# Substitutions in a minibinder against a DegV domain-containing protein

The target was a DegV domain-containing protein from Bacillota.

Target sequence: MDTLADLRDGGMGIDALRGWALDHRLTLHHWFFSTDLTFYVKGGRISKAAGWFGTALKICPLLNMDDTGHLRPRFKIRGKGKVTREIVSKMEKHAEGGLDYSGKCYICHSACYEDARRVADLVEEKFKKLYGKPEIYNIGTTIGAHTGPGTVAMFFFGDKREE

Starting binder sequence: GFFEYLKQVEEAMKLLLKLVNEAPDPLSEETLRAIMAIIYREFPELFEDMSEEELEEHFEKVVEFLRPYLASQ

This is the structural model for those sequences.
Amino acid sequence: MDTLADLRDGGMGIDALRGWALDHRLTLHHWFFSTDLTFYVKGGRISKAAGWFGTALKICPLLNMDDTGHLRPRFKIRGKGKVTREIVSKMEKHAEGGLDYSGKCYICHSACYEDARRVADLVEEKFKKLYGKPEIYNIGTTIGAHTGPGTVAMFFFGDKREE
Amino acid sequence: GFFEYLKQVEEAMKLLLKLVNEAPDPLSEETLRAIMAIIYREFPELFEDMSEEELEEHFEKVVEFLRPYLASQ
């Protein structure tokens, strides 16, 4: 409870997030998408001009945490609407009990509350037995620096991650 | 994967700027559409799932991005 409340109270440092993830390593699911390629420009993966061009194509990487604790881009999804549906579909697939999931859903974002709200609304619509409503938090500056602006993250408990 | 996609985005942007720089002055919308047809052909993975409407919306963003270079239009 207190670790999850830290997410609600305005951010979690990367060490605290890592500690919580290690305690729940294989049954806690973490899915992320990004709508802005600025992180990859700053990381030297693409030029600034190419970052603009790629963002104009509306490609959103959809990532999850693998079984070794690393974020992996798993899908390329065009458009905020489609990536919103896709991240929620991963919750449908992996959540304990599927659409009957009765646990909590935690949503974090970096500078894109409206995108996080759209995810939360869709989760609420689809998961009728959810414990309460999805809780939306701002990602702390430290985590934001590692994932970039325009990032939405979603956390829930489900099946054991095997990859 | 995604990083290979980003490499294609970089190469597509480089080719776009090269062709724009080589185009007759002034750069017309017709010429820019011809340039984009080359880009679509050379980098199909970037565009192949886009509808005609999505491609037109993207083209309009390219026009806005290049507007300073279209100043004589």
């Amino acid at each position: 409870m207190d670790t999850l409340a830290d997410l609600r109270d305005g951010g979690m440092g990367i060490d605290a997030l890592r500690g919580w993830a290690l305690d729940h390593r294989l049954t806690l699911h973490h899915w992320f998408f990004s709508t802005d390629l600025t992180f990859y420009v700053k990381g030297g993966r693409i030029s600034k001009a190419a970052g603009w061009f790629g963002t104009a194509l509306k490609i959103c990487p959809l990532l999850n945490m693998d079984d070794t604790g690393h974020l992996r881009p798993r899908f390329k999804i065009r458009g905020k609407g489609k990536v919103t549906r896709e991240i929620v579909s991963k919750m449908e697939k992996h959540a304990e009990g599927g659409l009957d999931y009765s646990g909590k859903c935690y949503i974090c974002h970096s500078a894109c509350y409206e995108d996080a709200r759209r995810v939360a609304d869709l989760v609420e619509e689809k998961f009728k037995k959810l414990y309460g409503k999805p809780e939306i938090y701002n990602i702390g500056t430290t985590i934001g620096a590692h994932t970039g602006p325009g990032t939405v993250a979603m956390f829930f408990f489900g099946d054991k991650r095997e990859e | 994967g995604f990083f290979e996609y980003l490499k294609q985005v970089e190469e597509a942007m480089k080719l776009l700027l090269k062709l724009v720089n080589e185009a007759p002055d002034p750069l017309s919308e017709e010429t820019l559409r011809a340039i984009m047809a080359i880009i679509y052909r050379e980098f199909p993975e970037l565009f192949e799932d886009m509808s005609e409407e999505e491609l037109e919306e993207h083209f309009e963003k390219v026009v806005e991005f290049l507007r300073p270079y279209l100043a004589s239009q």

All structures and binding effects described here were computed, and would need confirming by experiment.

## Y5F and F65L

The modelled interface improved with Y5F and F65L. In the binder's first helix, Phe5 kept tyrosine's packing against target Ile59 and Lys76 and also reached Leu57, a greasy neighbourhood that may suit a ring without a hydroxyl. Leu65, in the third helix, still touched target Trp52. The pair was carried forward as the current lead, although this mutant alone could not apportion the credit.

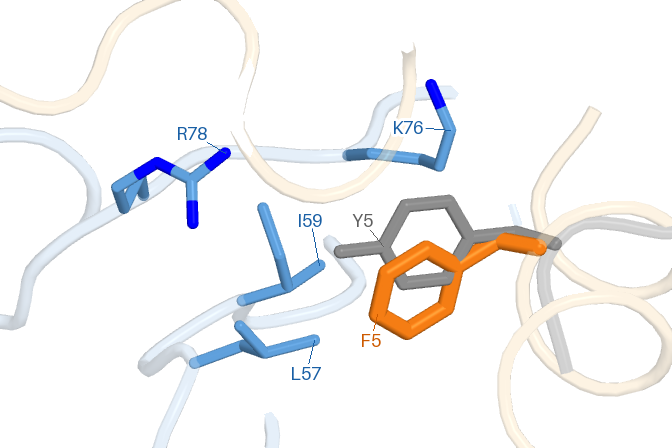
Y5F beside target Leu57, Ile59, Lys76 and Arg78, with the old side chain gray, the new one orange and target residues blue. Only one of the repeated predictions is pictured each time, with dashes for its possible hydrogen bonds; the discussion ignores those that don't recur across predictions.

## E48D

E48D greatly underperformed the current lead in silico. Glu48, in a binder loop, had only grazed target Arg78, yet the mutant could not be placed reliably. So marginal a contact did not explain this, though the shorter aspartate may have altered the loop's shape.

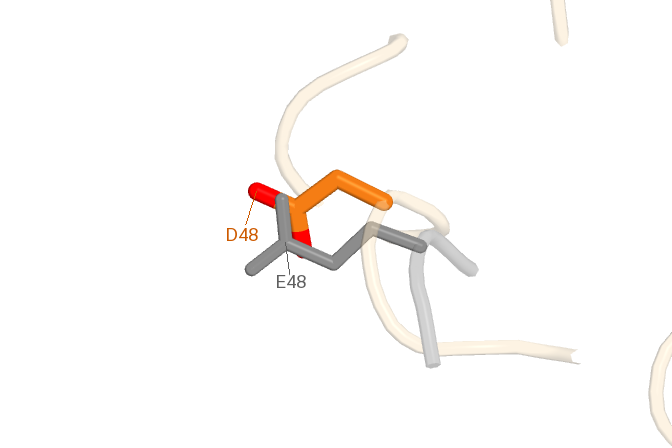
E48D, with no target residue near enough to be drawn.

## K61R and L65F

Together, K61R and L65F left the modelled interface about as good as before, and were not retained. Arg61, in the third helix, added a hydrogen bond to the backbone of target Ala56 but lay near the similarly charged Lys58, possibly offsetting any gain. Phe65 packed against target Trp52, as leucine had.

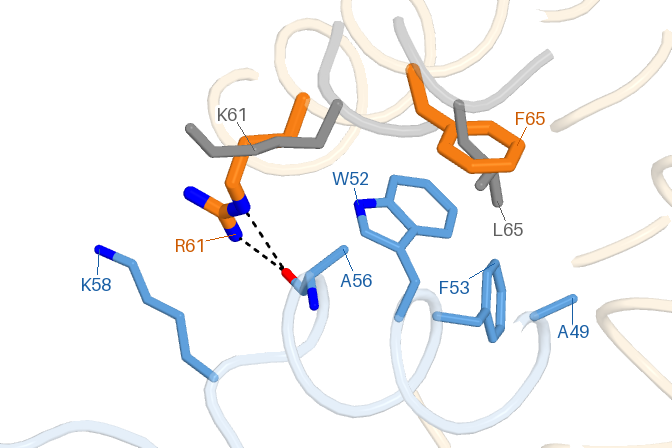
K61R and L65F with target Ala49, Trp52, Phe53, Ala56 and Lys58.

## M13Y, K61R and V63N

This triple mutant was expected to be a weaker binder than the current lead. Tyr13, in the first helix, added target Trp52 to methionine's contacts with Ala49, Ala50 and Phe53. However, binder Leu6 lost target Ile46 and binder Val9 shifted from Ala50 to Ile46, suggesting a displaced helix. Arg61 still touched target Ala56, and position 63 had no consistent contact with either side chain.

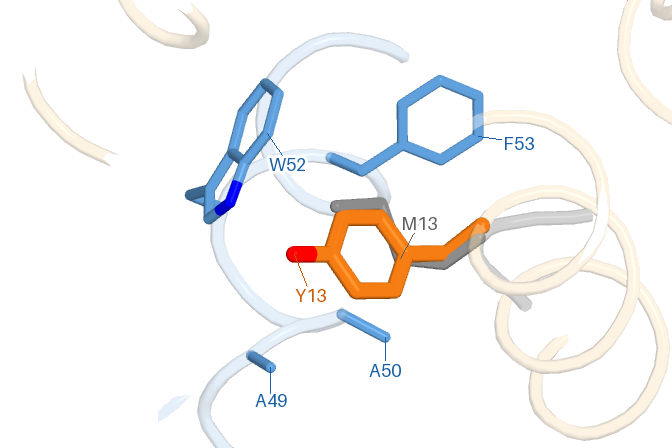
M13Y with target Ala49, Ala50, Trp52 and Phe53.

## F2Y, F3Y and F47A

Combining F2Y, F3Y and F47A was predicted to destabilize the complex severely, and no dependable binding mode emerged. At the binder's N-terminus, Phe2 had packed against target Tyr40, Pro61, Pro73 and Lys76, and Phe3 against Arg45 and Pro73. Loop residue Phe47 had covered target Leu57. Burying new hydroxyls or removing the loop's ring could each have been costly.

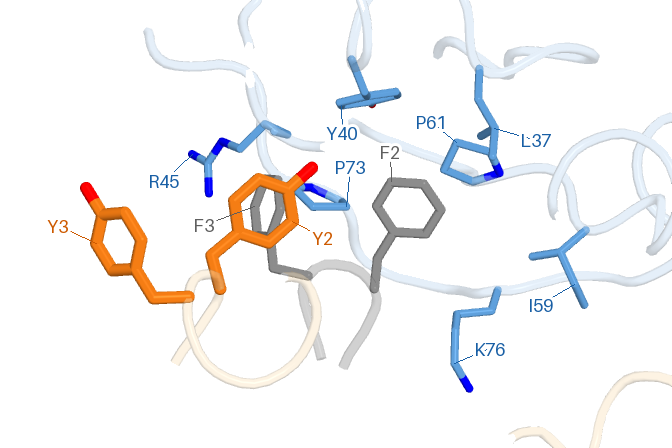
F2Y and F3Y, overlaid on the earlier pose, with target Tyr40, Arg45, Pro61, Pro73 and Lys76.

## F2W

F2W alone sharply underperformed in silico, leaving the binder's position uncertain. Tryptophan preserved aromatic character, but its larger indole probably did not fit the space among target Tyr40, Pro61, Pro73 and Lys76.

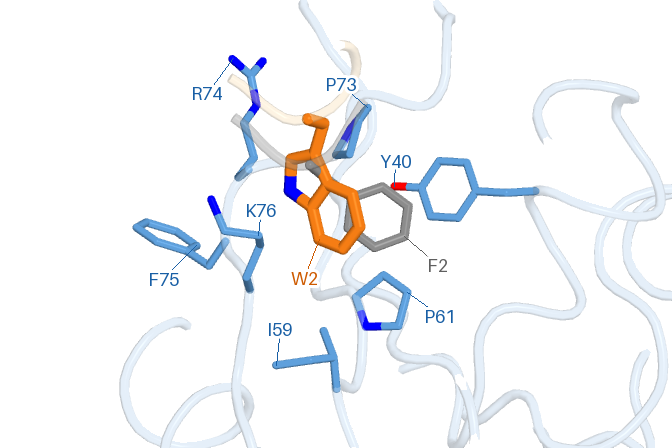
F2W with target Tyr40, Ile59, Pro61, Pro73 and Lys76.

## L6I, D49E and H58Y

The modelled interface deteriorated greatly with L6I, D49E and H58Y, and no reliable structure of the complex resulted. Leu6 had packed against target Leu37, Tyr40 and Ile46, loop residue Asp49 had formed a salt bridge with Arg78, and third-helix His58 had touched Phe53, Ala56 and Leu57. Altered branching, length or bulk might have upset any of these.

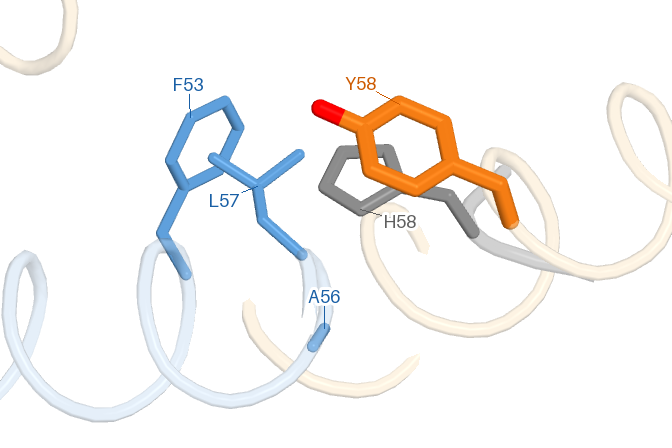
H58Y, overlaid on the earlier pose, with target Phe53, Ala56 and Leu57.

## L65F

On its own, L65F was predicted to stabilize the complex, and this mutant became the current lead. The restored phenylalanine probably offered target Trp52 a broader surface than leucine, and binder Met13 now also reached that ring. Only Y5F now separated the lead from the start, so it accounted for the net improvement. The earlier neutral result with K61R and L65F suggested that Arg61 had cancelled the benefit of Phe65.

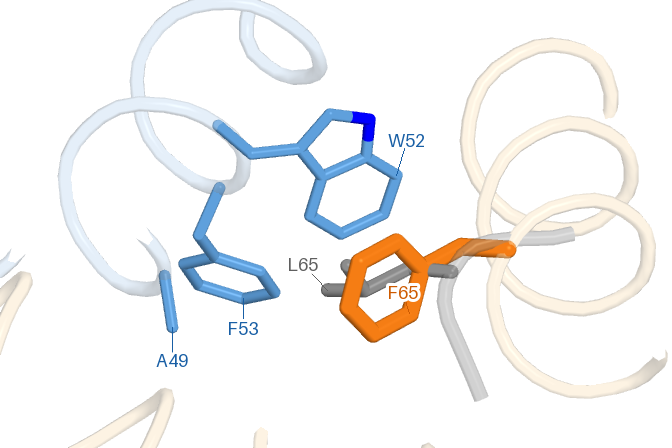
L65F with target Ala49, Trp52 and Phe53.

## M13Y

With M13Y alone, the design was expected to be a much weaker binder. Tyr13 retained target Ala49, Ala50 and Trp52 but lost Phe53. Binder Leu6 again left target Ile46, while binder Val9 and Glu10 left Ala50. As in the triple mutant, the rigid ring appeared to disturb helix packing that flexible methionine allowed.

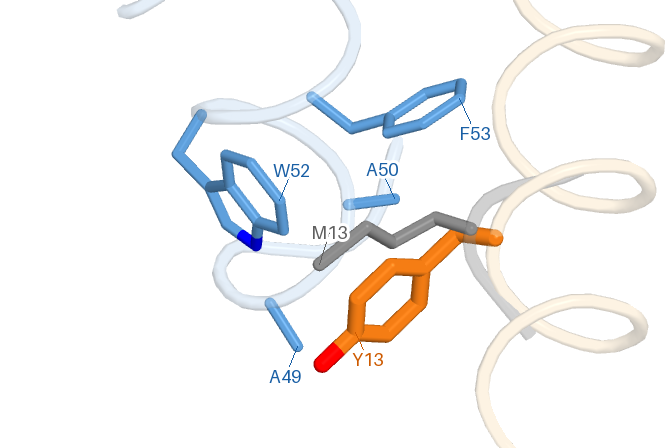
M13Y with target Ala49, Ala50, Trp52 and Phe53.

## F3E and M13Y

Pairing F3E with M13Y also underperformed heavily in silico, and the mutant found no convincing placement. Glutamate removed the ring that had rested on target Tyr40, Arg45 and Pro73. Any attraction to Arg45 did not rescue the design, but M13Y was already harmful, so the cost of F3E remained unknown.

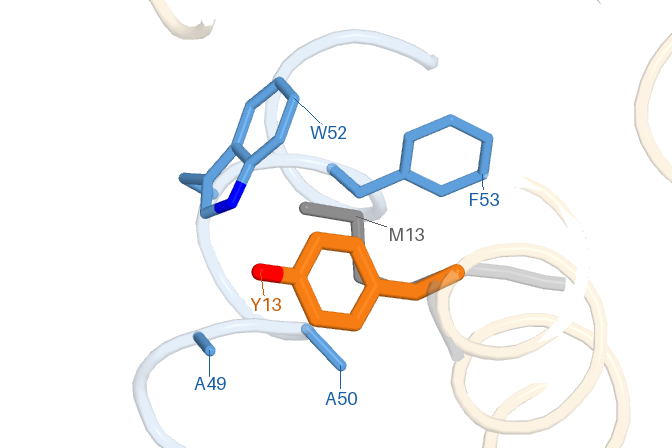
M13Y from the double mutant, with target Ala49, Ala50, Trp52 and Phe53.

## L6F and M13I

L6F with M13I was predicted to be strongly destabilizing, and the complex could not be modelled with confidence. Both positions stayed hydrophobic, which pointed to shape. Phe6 may have crowded target Leu37, Tyr40 and Ile46, or branched Ile13 may have lacked methionine's reach towards Trp52 and Phe53.

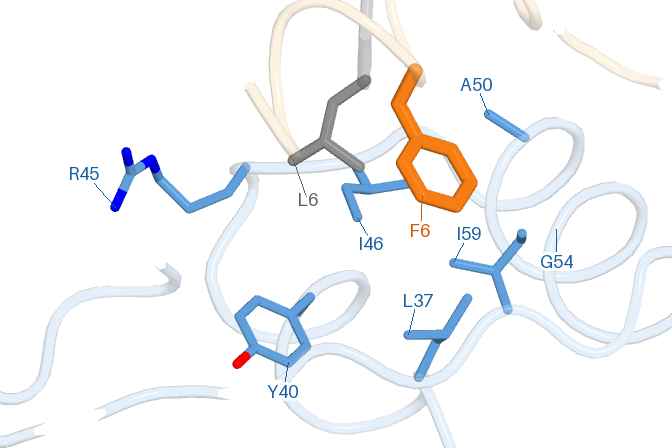
L6F with target Leu37, Tyr40, Ile46 and neighbouring residues.

## F2M and Y40R

The modelled interface deteriorated markedly under F2M and Y40R. Met2 kept all of phenylalanine's partners, though perhaps less snugly, and binder position 40, in the second helix, had no lasting target contact before or after. Elsewhere, binder Met13 lost target Trp52 and binder Phe47 lost Phe53. The contacts did not reveal which substitution was responsible.

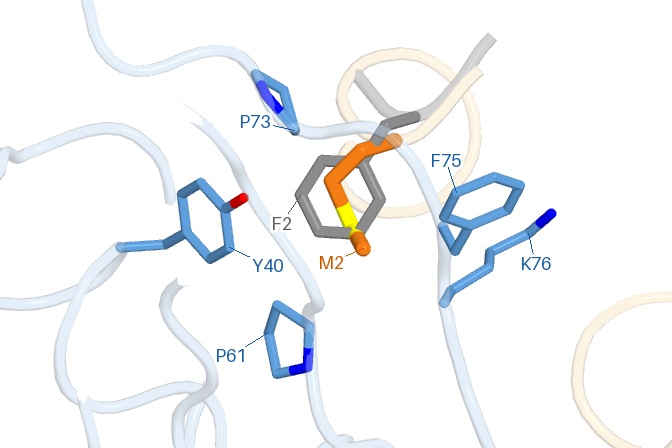
F2M with target Tyr40, Pro61, Pro73, Phe75 and Lys76.

## V9L, H58A and Y69R

The mutant carrying V9L, H58A and Y69R outperformed the current lead in silico and replaced it. Leu9, in the first helix, kept target Ala50 and Phe53 and extended to Gly54, plausibly filling the space that glycine leaves open. Ala58 gave up histidine's packing, merely brushing target Ala56 and Leu57. Position 69, in the third helix, remained without a consistent target contact. No substitution could be credited individually.

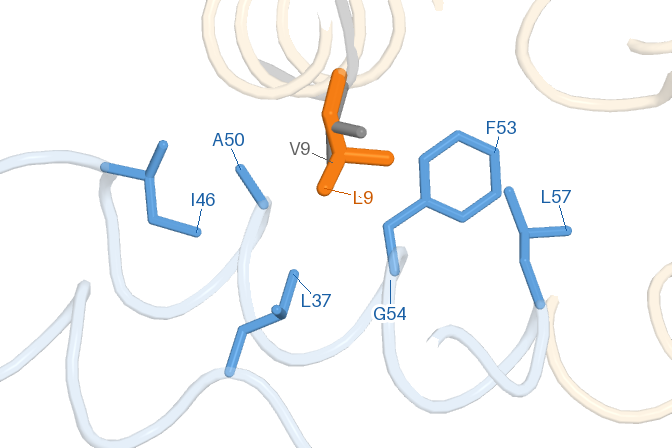
V9L with target Ala50, Phe53, Gly54 and neighbouring residues.

## A12I and E45P

A12I and E45P gave what was expected to be a far weaker binder. Ile12, in the first helix, packed against target Phe53, which alanine had hardly touched, but binder Phe3, Leu9 and Met13 lost target Tyr40, Ala50 and Trp52, respectively. Pro45 lost glutamate's faint contact with target Arg78. The added bulk may have shifted the helix, or proline may have strained the loop.

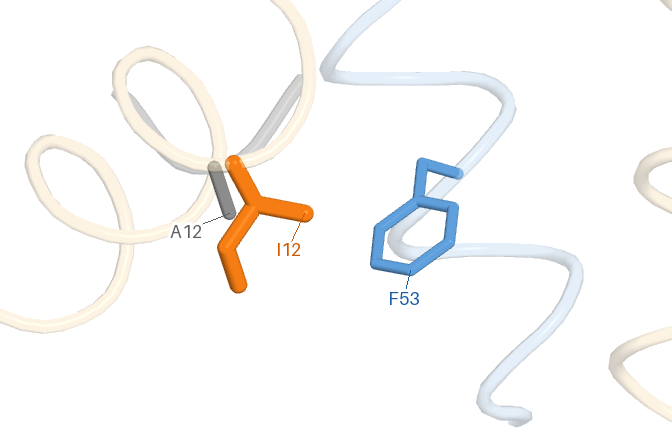
A12I beside target Phe53.

## L46V

L46V was predicted to destabilize the complex greatly, with no trustworthy binding mode. Leu46 had hydrogen-bonded to target Arg78 through its backbone. Valine has the same backbone atoms, so its shorter, β-branched side chain presumably acted indirectly, by changing the loop's conformation or packing.

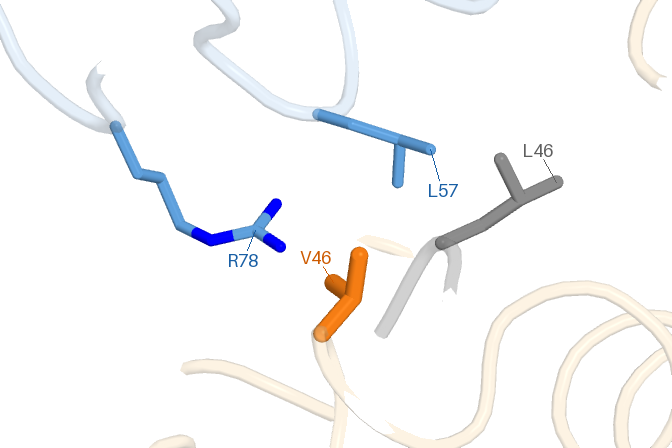
L46V, overlaid on the earlier pose, with target Leu57 and Arg78.

## L9T

After L9T, the modelled interface deteriorated sharply. Thr9 still touched target Ala50 and Phe53 but no longer reached Gly54, and binder Phe3 and Met13 lost target Tyr40 and Trp52, respectively. Threonine was probably too short and polar for this hydrophobic patch.

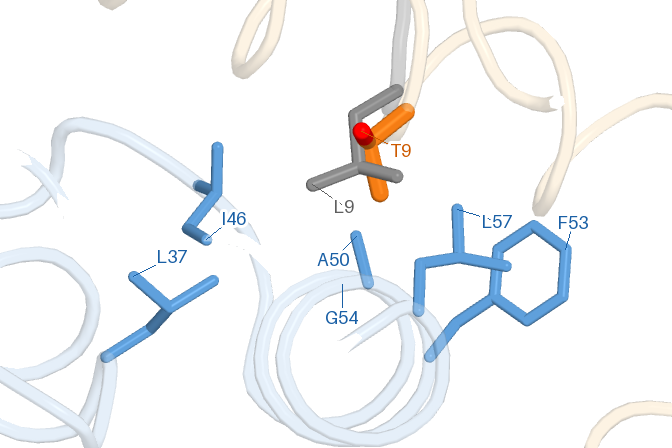
L9T with target Ala50, Phe53, Gly54 and neighbouring residues.

## L9V and M50Y

L9V with M50Y underperformed the current lead by a wide margin in silico. Like threonine, Val9 fell short of target Gly54. In the loop, Tyr50 kept methionine's packing on target Leu57 and Arg78 and added a hydrogen bond to the Leu57 backbone, but binder Phe47 lost target Phe53. The result was consistent with a preference for leucine at position 9, although Tyr50 may have contributed.

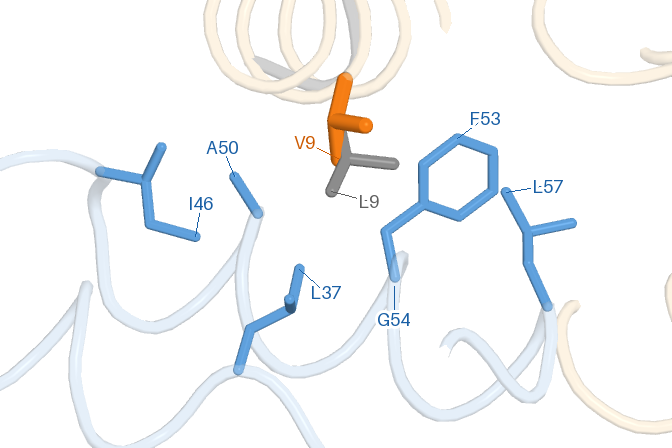
L9V with target Ala50, Phe53, Gly54 and neighbouring residues.

## F5V, L6Q and A12E

With F5V, L6Q and A12E, a much weaker binder was expected, and its placement was unresolved. Val5 shrank the side chain facing target Ile59 and Lys76, Gln6 brought an amide to Tyr40 and Ile46, and Glu12 introduced a charge near Phe53. Together they probably eroded the first helix's hydrophobic face.

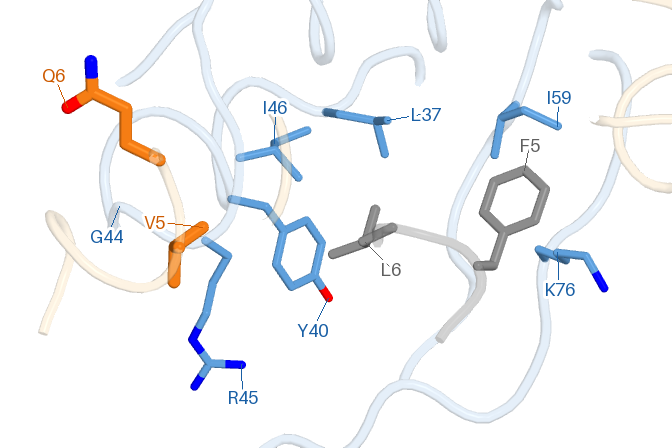
L6Q and F5V, overlaid on the earlier pose, with target Tyr40, Ile46, Ile59 and Lys76.

## The final design and the target's preferences

The best design carried Y5F, V9L, H58A and Y69R. It far outperformed the starting binder in silico, and its interface was modelled with confidence.

Final binder sequence: GFFEFLKQLEEAMKLLLKLVNEAPDPLSEETLRAIMAIIYREFPELFEDMSEEELEEAFEKVVEFLRPRLASQ

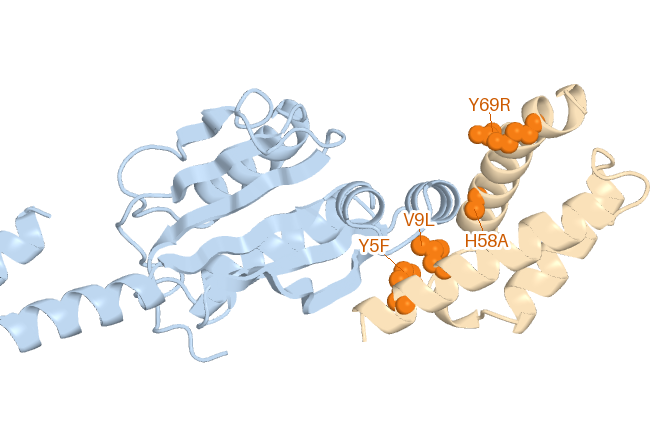
The final complex, with the target pale blue, the binder pale orange and side chains that differ from the start as orange spheres.

The predictions favored a closely fitted hydrophobic first helix. This meant phenylalanines at binder positions 2 and 3 around target Tyr40 and Pro73, Phe5 against Ile59 and Lys76, Leu6 against Ile46, Leu9 over Ala50, Phe53 and Gly54, and flexible Met13 beside Trp52 and Phe53. Beyond that helix, binder Phe65 was preferred to leucine against target Trp52, while binder Phe47 and Met50 covered Leu57.

Polar contacts completed the modelled interface, although their individual value was not isolated. Binder Glu10 hydrogen-bonded to target Ser47, and binder Glu57 paired with Lys58. Target Arg78 was held by the binder's Asp49 side chain and the backbones of Leu46 and Glu48.

The predictions argued against larger rings at binder positions 2 and 13, a short polar residue at 9, and even conservative shortening at loop positions 46 and 48. An extra contact was of little use when the surrounding hydrophobic packing was disturbed.